Designing a minibinder against Helmi_18680

The target is the UPF0735 ACT domain-containing protein Helmi_18680 from Heliobacterium modesticaldum.

Target sequence: MNDGGKRFYLVDGDILPEAILKTALVNEMLAKGEVTKVSEAVEKVGLSRSAYYKYKDGVLPFREPGRSNIVSVSLLLEHHPGILSRVLNTVAAMEGNILTINQSVPEKGLAPVAFVLDRSRMSVDLPRLLAELRQLTGVRSAQLVGSEEE

Starting binder, the first reference: MKTLAELYKEAAKEAIEKKDLTPEDKKFLKAVIESAPLENADPSERVYLFIDSDGQIQVFGGTIPLTGEAVFFLEFFVDEDGKARAVVVKLR

Structure prediction before any mutation:
Amino acid sequence: MNDGGKRFYLVDGDILPEAILKTALVNEMLAKGEVTKVSEAVEKVGLSRSAYYKYKDGVLPFREPGRSNIVSVSLLLEHHPGILSRVLNTVAAMEGNILTINQSVPEKGLAPVAFVLDRSRMSVDLPRLLAELRQLTGVRSAQLVGSEEE
Amino acid sequence: MKTLAELYKEAAKEAIEKKDLTPEDKKFLKAVIESAPLENADPSERVYLFIDSDGQIQVFGGTIPLTGEAVFFLEFFVDEDGKARAVVVKLR
């Protein structure tokens, strides 16, 4: 990683310093609207304002290991009956929620397909989904588009 | 005497009945497919049909610029033997 991004780690909360845990609590209280002012939130958890502002942007909820739940997948499909159906069935079986689908005009027997996916409820991670799609008959390629994966 | 649209609707009803779906979903899909706008189907091209939860239908032939959330997808085509076929997918 050059200097293009922050470095984040996944850490067991039981070993975190108290100030970091309290910072996470304040962020959660504000996001849920349980309080509207930082001063009120930090007082409730016993955290100083200076400590909160020091840590607030470096503590994130775990549910998102650094990336959006909305992703784009690009496929190159052989233009053959049932292939798109099999792709869509595979995504649905993994509980991926497709928001858009774009298939372009087939050229030389191949159709480019892109879909936008909400992965928030998906039962597998993205590498597993891509591997499953690549194994399907008639799928020439499958990859993420616009991913922050560097 | 049957049109391609009529043959596709018959194929869809058969595919819906065989698909592992709830009786409620089967009833919904069979009702929606009756109104599917398939009259201009070209037997040399596949037809793609997307259905949302309100029963609204989007039909595509050559390209698919789908927007909005769909619950069901159907693909229609004429097979090597000249028979109308349908495939049903539950998207969520």
């Amino acid at each position: 990683m050059n200097d293009g991004g922050k470095r984040f780690y996944l850490v067991d909360g039981d070993i975190l310093p108290e100030a970091i845990l309290k910072t996470a609590l304040v962020n959660e209280m504000l996001a849920k609207g349980e309080v509207t002012k930082v001063s009120e939130a930090v007082e409730k958890v016993g955290l100083s304002r200076s400590a909160y502002y020091k840590y607030k942007d470096g503590v994130l909820p775990f549910r998102e290991p650094g990336r959006s739940n909305i992703v784009s997948v690009s496929l190159l499909l052989e233009h053959h009956p049932g292939i798109l159906s099999r792709v869509l069935n595979t995504v649905a079986a993994m509980e991926g929620n497709i928001l858009t689908i774009n298939q372009s005009v087939p050229e030389k027997g191949l159709a480019p397909v892109a879909f936008v996916l909400d992965r928030s409820r998906m039962s597998v991670d993205l590498p597993r989904l891509l591997a499953e799609l690549r194994q399907l008959t008639g799928v020439r390629s499958a990859q993420l588009v616009g991913s922050e994966e560097e | 005497m049957k049109t391609l649209a009529e043959l596709y609707k018959e194929a869809a009803k058969e595919a819906i009945e065989k698909k592992d779906l709830t009786p409620e979903d089967k009833k919904f899909l069979k009702a929606v497919i009756e109104s599917a706008p398939l009259e201009n189907a070209d037997p040399s091209e596949r037809v793609y049909l997307f259905i949302d939860s309100d029963g609204q239908i989007q039909v595509f032939g050559g390209t698919i610029p789908l927007t909005g959330e769909a619950v069901f997808f159907l693909e229609f085509f004429v097979d090597e033997d000249g028979k109308a076929r349908a495939v049903v997918v539950k998207l969520r």

All structures and outcomes here are computed predictions, which only experiments could confirm.

What does D25E + P43E + R46Y + V59T do to the starting binder?

Result: Predicted binding is about the same, so the reference stays. Only binder position 46 holds steady contact. Tyr46 lies against target His79, His80 and Pro81 as Arg46 does, and hydrogen-bonds to the His79 backbone, suggesting that this loop does not need a positive charge.

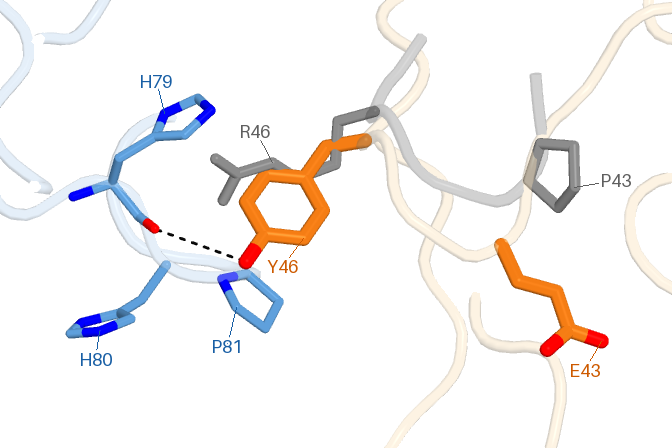
R46Y and P43E with target His79, His80 and Pro81; old side chains are gray, new ones orange and target residues blue. In every panel, a dashed line is a polar contact in that particular model; only those that persist from model to model count as bonds in the text.

How does M1G + T67S + V87E compare?

Result: The mutant is level with the reference and is not kept. Binder Glu87 rests against target Ser85 as valine does, so a charge seems tolerated here. Binder Ser67 gives up only threonine's faint contact with target Leu99 and Thr100.

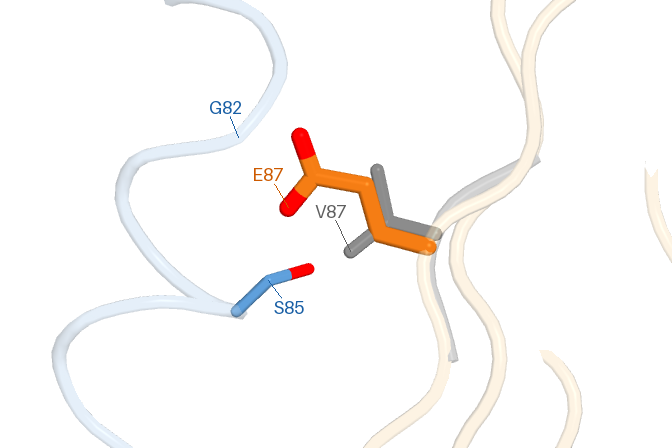
V87E with target Gly82 and Ser85.

What happens with M1G + F73M + F77W?

Result: The modelled interaction hardly changes, and the reference stands. Binder Met73 keeps phenylalanine's contacts with target Ser85 and Leu88 but misses Leu84, while binder Trp77 takes over on target Pro81. Both swaps preserve hydrophobic character, which may explain the tolerance.

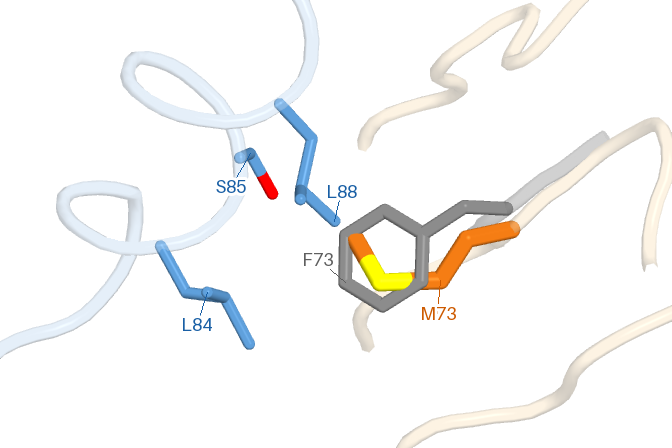
F73M with target Leu84, Ser85 and Leu88.

How does E39K + L66I + G68A + E75N fare?

Result: It is predicted to bind far worse and is dropped. The mutant cannot be placed reliably on the target, so its contacts are unknown. In the reference, binder Glu75 hydrogen-bonds to target Ser85 and the Gly82 backbone, and binder Leu66 pairs backbones with target Ile101. Disturbing either site could be costly.

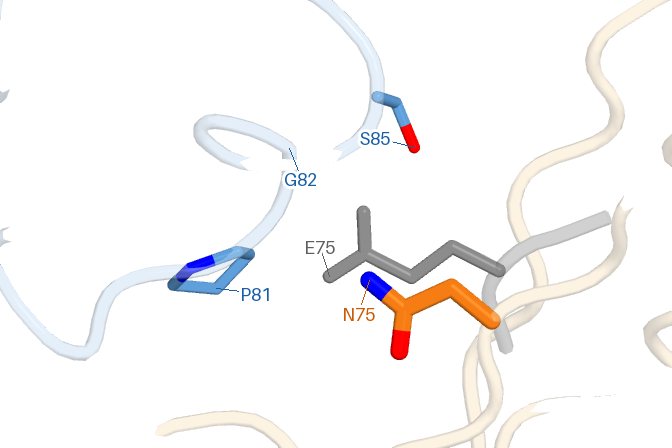
E75N with target Pro81, Gly82 and Ser85.

What follows from R46I + Y48F + E75L + L91R?

Result: This mutant is far inferior by the score and is discarded. Its placement is also uncertain. Leucine cannot form the side-chain hydrogen bonds of binder Glu75, and binder Arg91 puts a charge where leucine meets target Leu88. Both are plausible causes, though neither is tested alone.

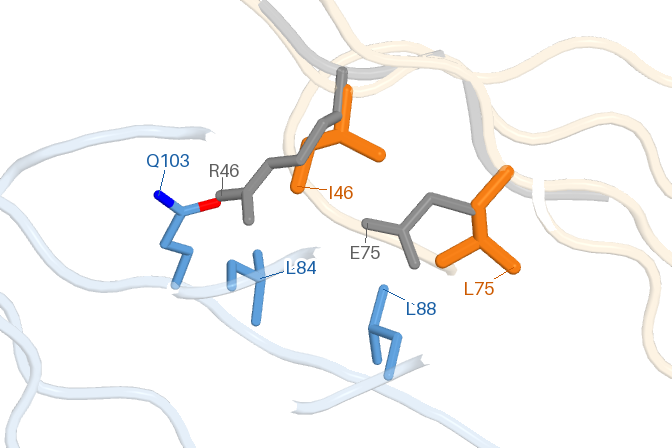
R46I and E75L, with the old binder laid onto the new pose, and target Leu84, Leu88 and Gln103.

What is the effect of T63W + R92S?

Result: The modelled interaction gets weaker, so the reference stays. Binder Thr63 touches target Ser104 and Val105, whereas Trp63 keeps only Val105. Binder Leu66 loses its backbone bond and packing with target Ile101, and binder Leu91 leaves target Leu88. The bulky ring may push the neighbouring strand out of position.

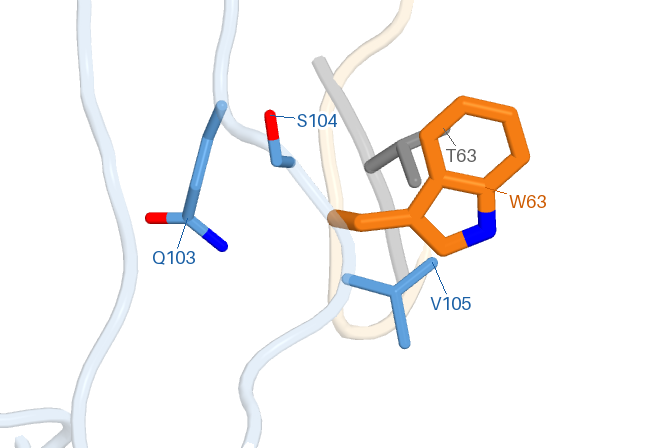
T63W with target Gln103, Ser104 and Val105.

Where does R46D + T63N stand?

Result: It is about equal by the score and is set aside. Binder Asp46 still hydrogen-bonds to target His79 but lacks arginine's reach to His80 and Pro81. Binder Asn63 only grazes threonine's former partners. A new bond from the binder's Gly62 backbone to target Gln103 may help offset these losses.

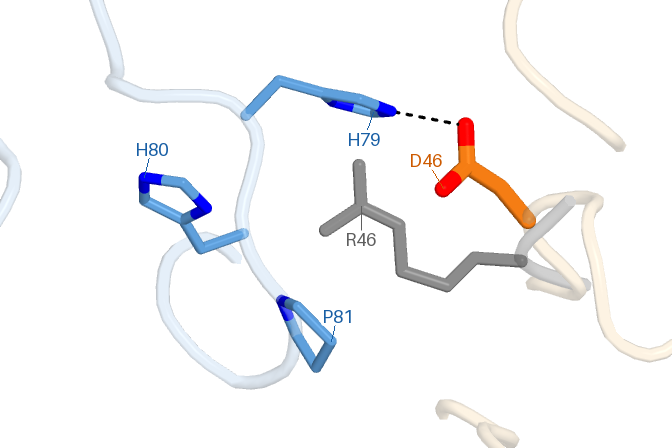
R46D with target His79, His80 and Pro81.

What does S44D + L66Y + F73M + F77W do?

Result: It is predicted to bind slightly better and becomes the reference. Binder Tyr66 keeps leucine's backbone bond and packing with target Ile101, and its broader side chain also reaches Thr100. Binder Met73 touches target Ser85, binder Trp77 covers target Pro81, and binder Asp44 has no steady partner. Since F73M and F77W appear in an earlier neutral mutant, L66Y is a likely but unproven contributor.

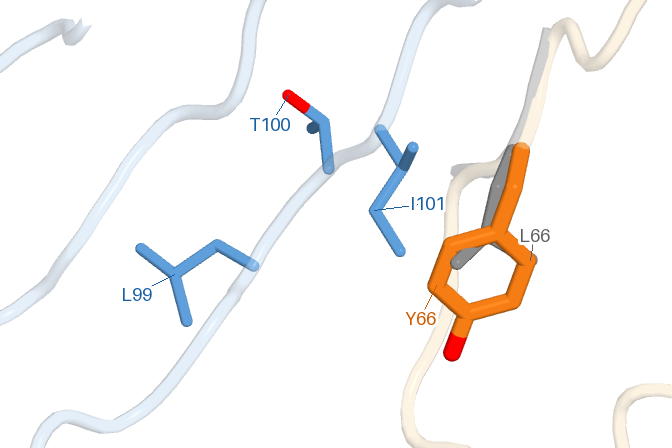
L66Y with target Leu99, Thr100 and Ile101.

How does T63Q + G68M + W77M compare with this reference?

Result: The mutant is inferior by the score and is not kept. Binder Gln63 retains target Val105 but loses Ser104, and binder Tyr66 loses its hold on target Thr100 and Ile101, backbone bond included. Binder Met77 still covers target Pro81, so the larger side chains at 63 and 68, flanking the pairing strand, seem likelier causes.

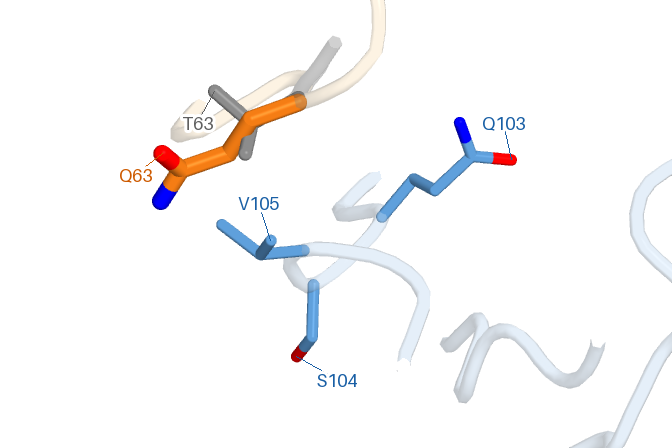
T63Q with target Gln103, Ser104 and Val105.

What comes of P65S + V87E?

Result: The modelled interaction gets stronger, and both swaps are carried forward. Where proline only brushes target Asn102, binder Ser65 hydrogen-bonds to it. Binder Glu87 firms up contact with target Ser85, and binder Tyr48 and Gly62 gain bonds to target Gln103, although binder Tyr66 loses packing. Proline generally suits strands poorly, so its removal may help; V87E appears earlier without benefit, but in a different background.

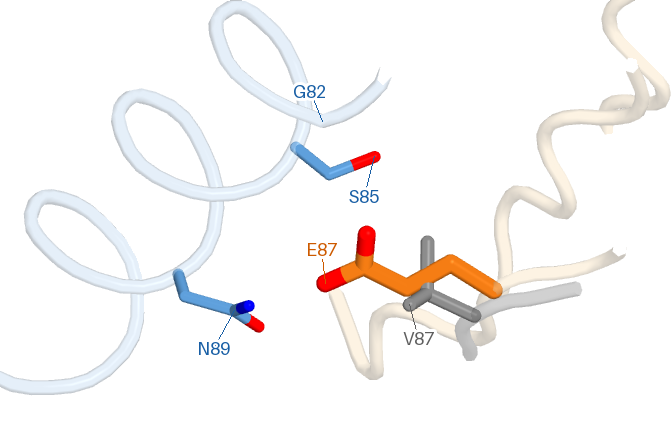
V87E with target Gly82, Ser85 and Asn89.

How does D25E + F60Y + T67S perform?

Result: Predicted binding is essentially unchanged, as is the reference. Binder positions 25 and 60 have no steady target contact before or after. Lacking threonine's methyl group, binder Ser67 only skims target Thr100, at no evident cost.

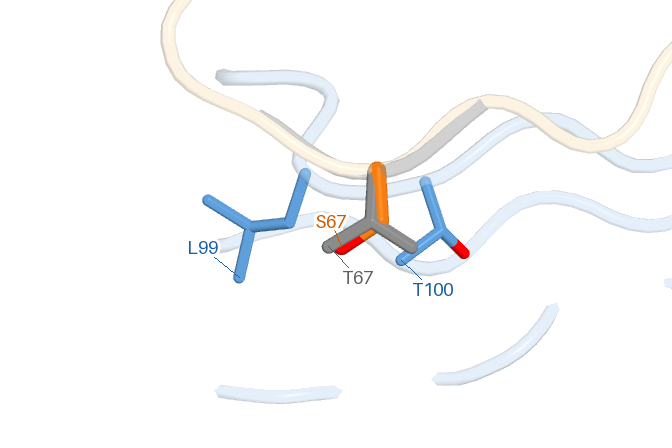
T67S with target Leu99 and Thr100.

And what about K27E + T67S?

Result: It roughly ties with the reference and is not adopted. Binder position 27 stays out of contact, and Ser67 again eases off target Thr100. The bond from binder Ser65 to target Asn102 disappears, which suggests it is dispensable.

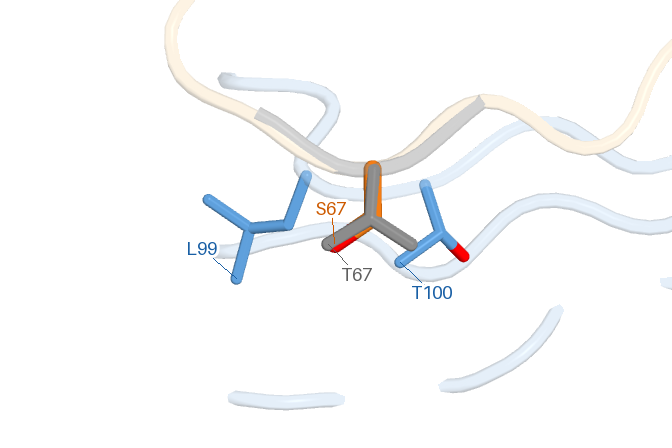
T67S beside target Leu99 and Thr100.

What happens with R46L + S65Q + T67S?

Result: The mutant is superior by the score and becomes the reference. Binder Leu46 lies against target His79, His80 and Pro81 without arginine's hydrogen bonds, and binder Glu75 gains contact with that proline. Binder Gln65 gives up serine's bond to target Asn102, and binder Ser67 only grazes the target. A compact nonpolar fit at 46 may account for the gain, but that swap is not isolated.

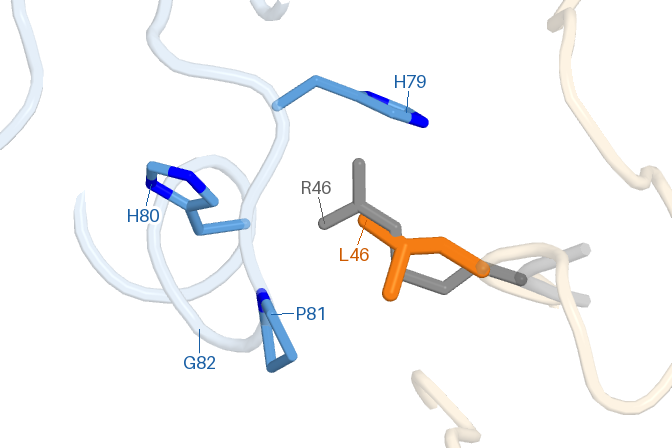
R46L with target His79, His80, Pro81 and Gly82.

What is the effect of K90Y + R92L?

Result: The modelled interaction holds steady, and the reference remains. Binder Tyr90, like lysine, only skims target Asn89 and Ala92. Binder Leu92 loses arginine's hydrogen bond to target Asn97, so that bond at the chain's end probably matters little.

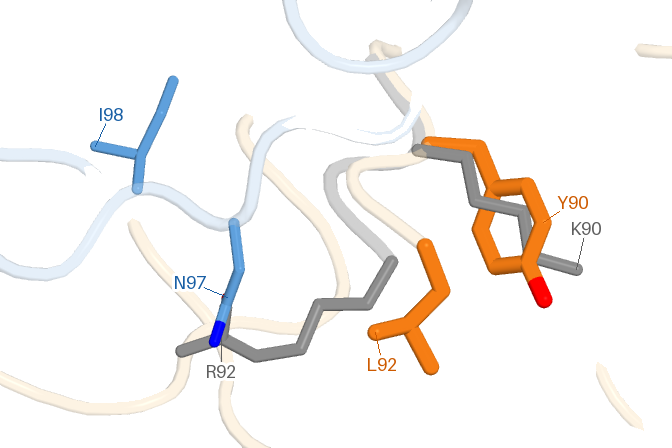
K90Y and R92L with target Asn97 and Ile98.

How does T63Y + Q65H + S67W + L91D fare?

Result: It is predicted to bind much worse and is dropped. Binder His65 bonds to target Asn102 and binder Trp67 meets target Thr100, but binder Tyr63 loosens from target Val105 and binder Asp91 loses target Leu88. The bond from binder Glu75 to target Ser85 also goes. Bulk at 63 and charge at 91 may outweigh the new contacts.

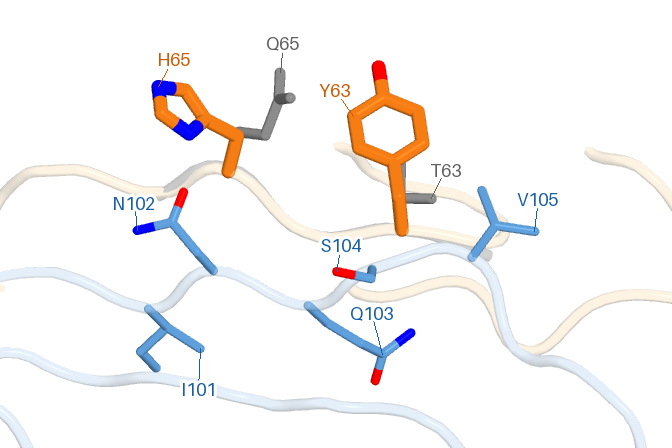
T63Y and Q65H with target Ile101 through Val105.

What does I64Y + Q65S + Y66V + E87S do?

Result: The modelled interaction gets far weaker, so the reference stays. Binder Tyr64 and Val66 keep their backbone bonds but lose the side-chain packing against target Ile101 and Gln103, and binder Gly68 unpairs from target Leu99. The new serines hydrogen-bond to target Asn102 and Ser85, apparently a poor substitute.

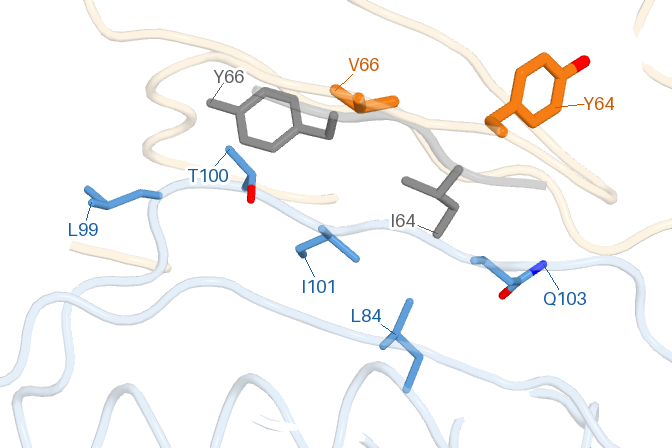
I64Y and Y66V with target Leu84, Leu99, Thr100, Ile101 and Gln103.

Where does G68L + L91M stand?

Result: It is inferior by the score and is set aside. Binder Met91 preserves the contact with target Leu88, whereas binder Leu68 loses glycine's backbone bond to target Leu99. Glycine may permit a loop shape that larger residues resist.

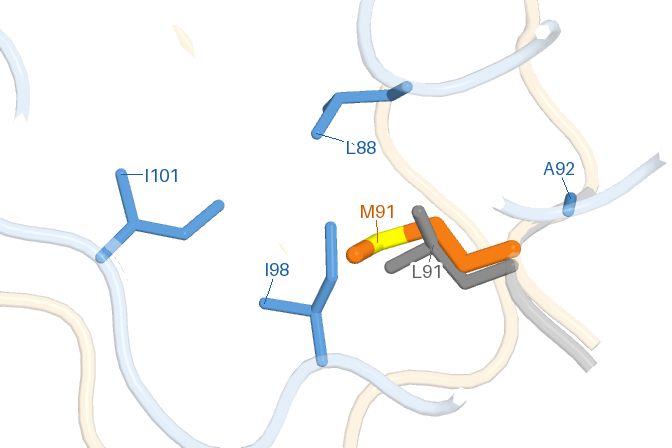
L91M with target Leu88, Ala92, Ile98 and Ile101.

How does L46A + L49V + Q65S compare?

Result: This mutant is predicted to bind worse and is not kept. Binder Ala46 loses leucine's contacts with target His79, His80 and Pro81, probably because it is too short. Contacts at binder positions 49 and 65 stay absent and faint respectively, making L46A the likeliest cause.

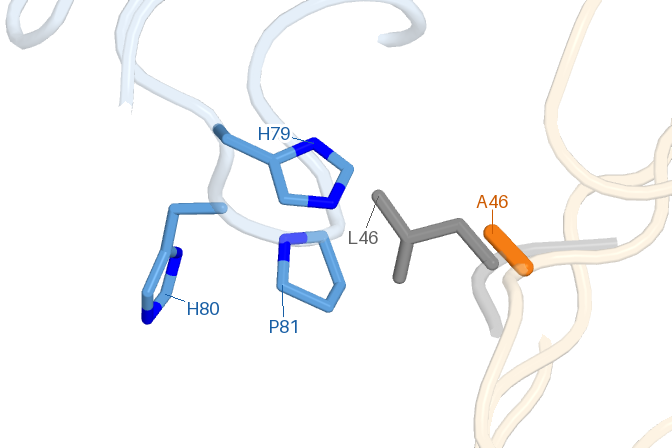
L46A with target His79, His80 and Pro81.

What comes of I64S + Q65V + Y66G?

Result: By the score it is far inferior, and the reference stands. Binder Ser64 and Gly66 still hydrogen-bond to the target backbone, but the packing against target Ile101 and Gln103 vanishes. Binder Val65 makes only faint contact, and binder Leu91 leaves target Leu88. Hydrogen bonds alone again seem insufficient along this strand.

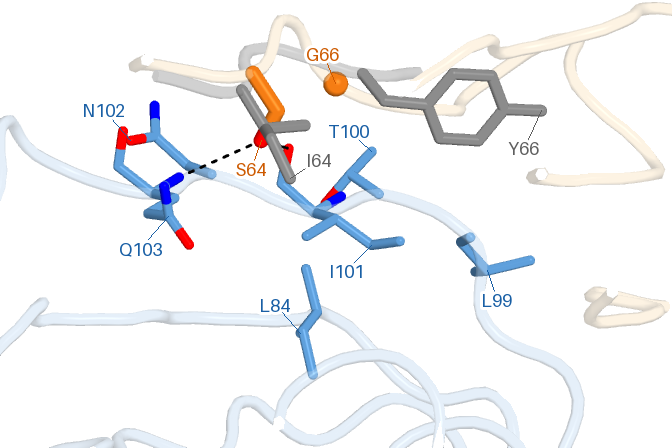
I64S and Y66G with target Leu84 and Leu99 through Gln103.

The best design overall carries S44D + R46L + P65Q + L66Y + T67S + F73M + F77W + V87E. It is predicted to bind far better than the start, with a confidently modelled interface.

Final sequence: MKTLAELYKEAAKEAIEKKDLTPEDKKFLKAVIESAPLENADPDELVYLFIDSDGQIQVFGGTIQYSGEAVFMLEFWVDEDGKARAEVVKLR

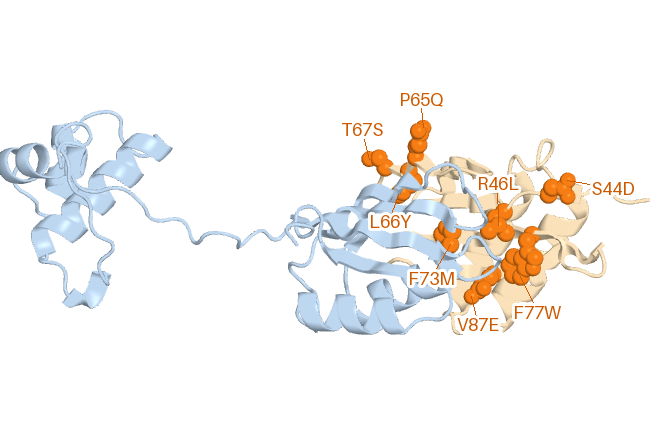
The final complex, with the target pale blue, the binder pale orange and side chains that differ from the start as orange spheres.

The predictions favor a binder that pairs with the target's strand, with the backbones of binder Ile64, Tyr66 and Gly68 bonding to target Gln103, Ile101 and Leu99 respectively. They also favor side chains that cover target Ile101: isoleucine at binder position 64 and tyrosine or leucine at 66, alongside binder Phe50. Serine or glutamine at 65 appears preferable to proline.

On the target's loop from His79 to Gly82, the favored binder residues are a leucine at 46, an aromatic ring at 77, and Glu75, which also bonds to target Ser85. Along the target helix, binder Tyr48, Met73, Val89 and Leu91 supply largely nonpolar surface for target Leu84 and Leu88, while binder Glu87 rests against target Ser85.

With the caution that these swaps come in groups, the predictions favor a binder that avoids alanine at 46, large side chains at 63, replacement of Gly68 or Glu75, charge at 91, and any swap that strips the hydrophobic packing from both 64 and 66.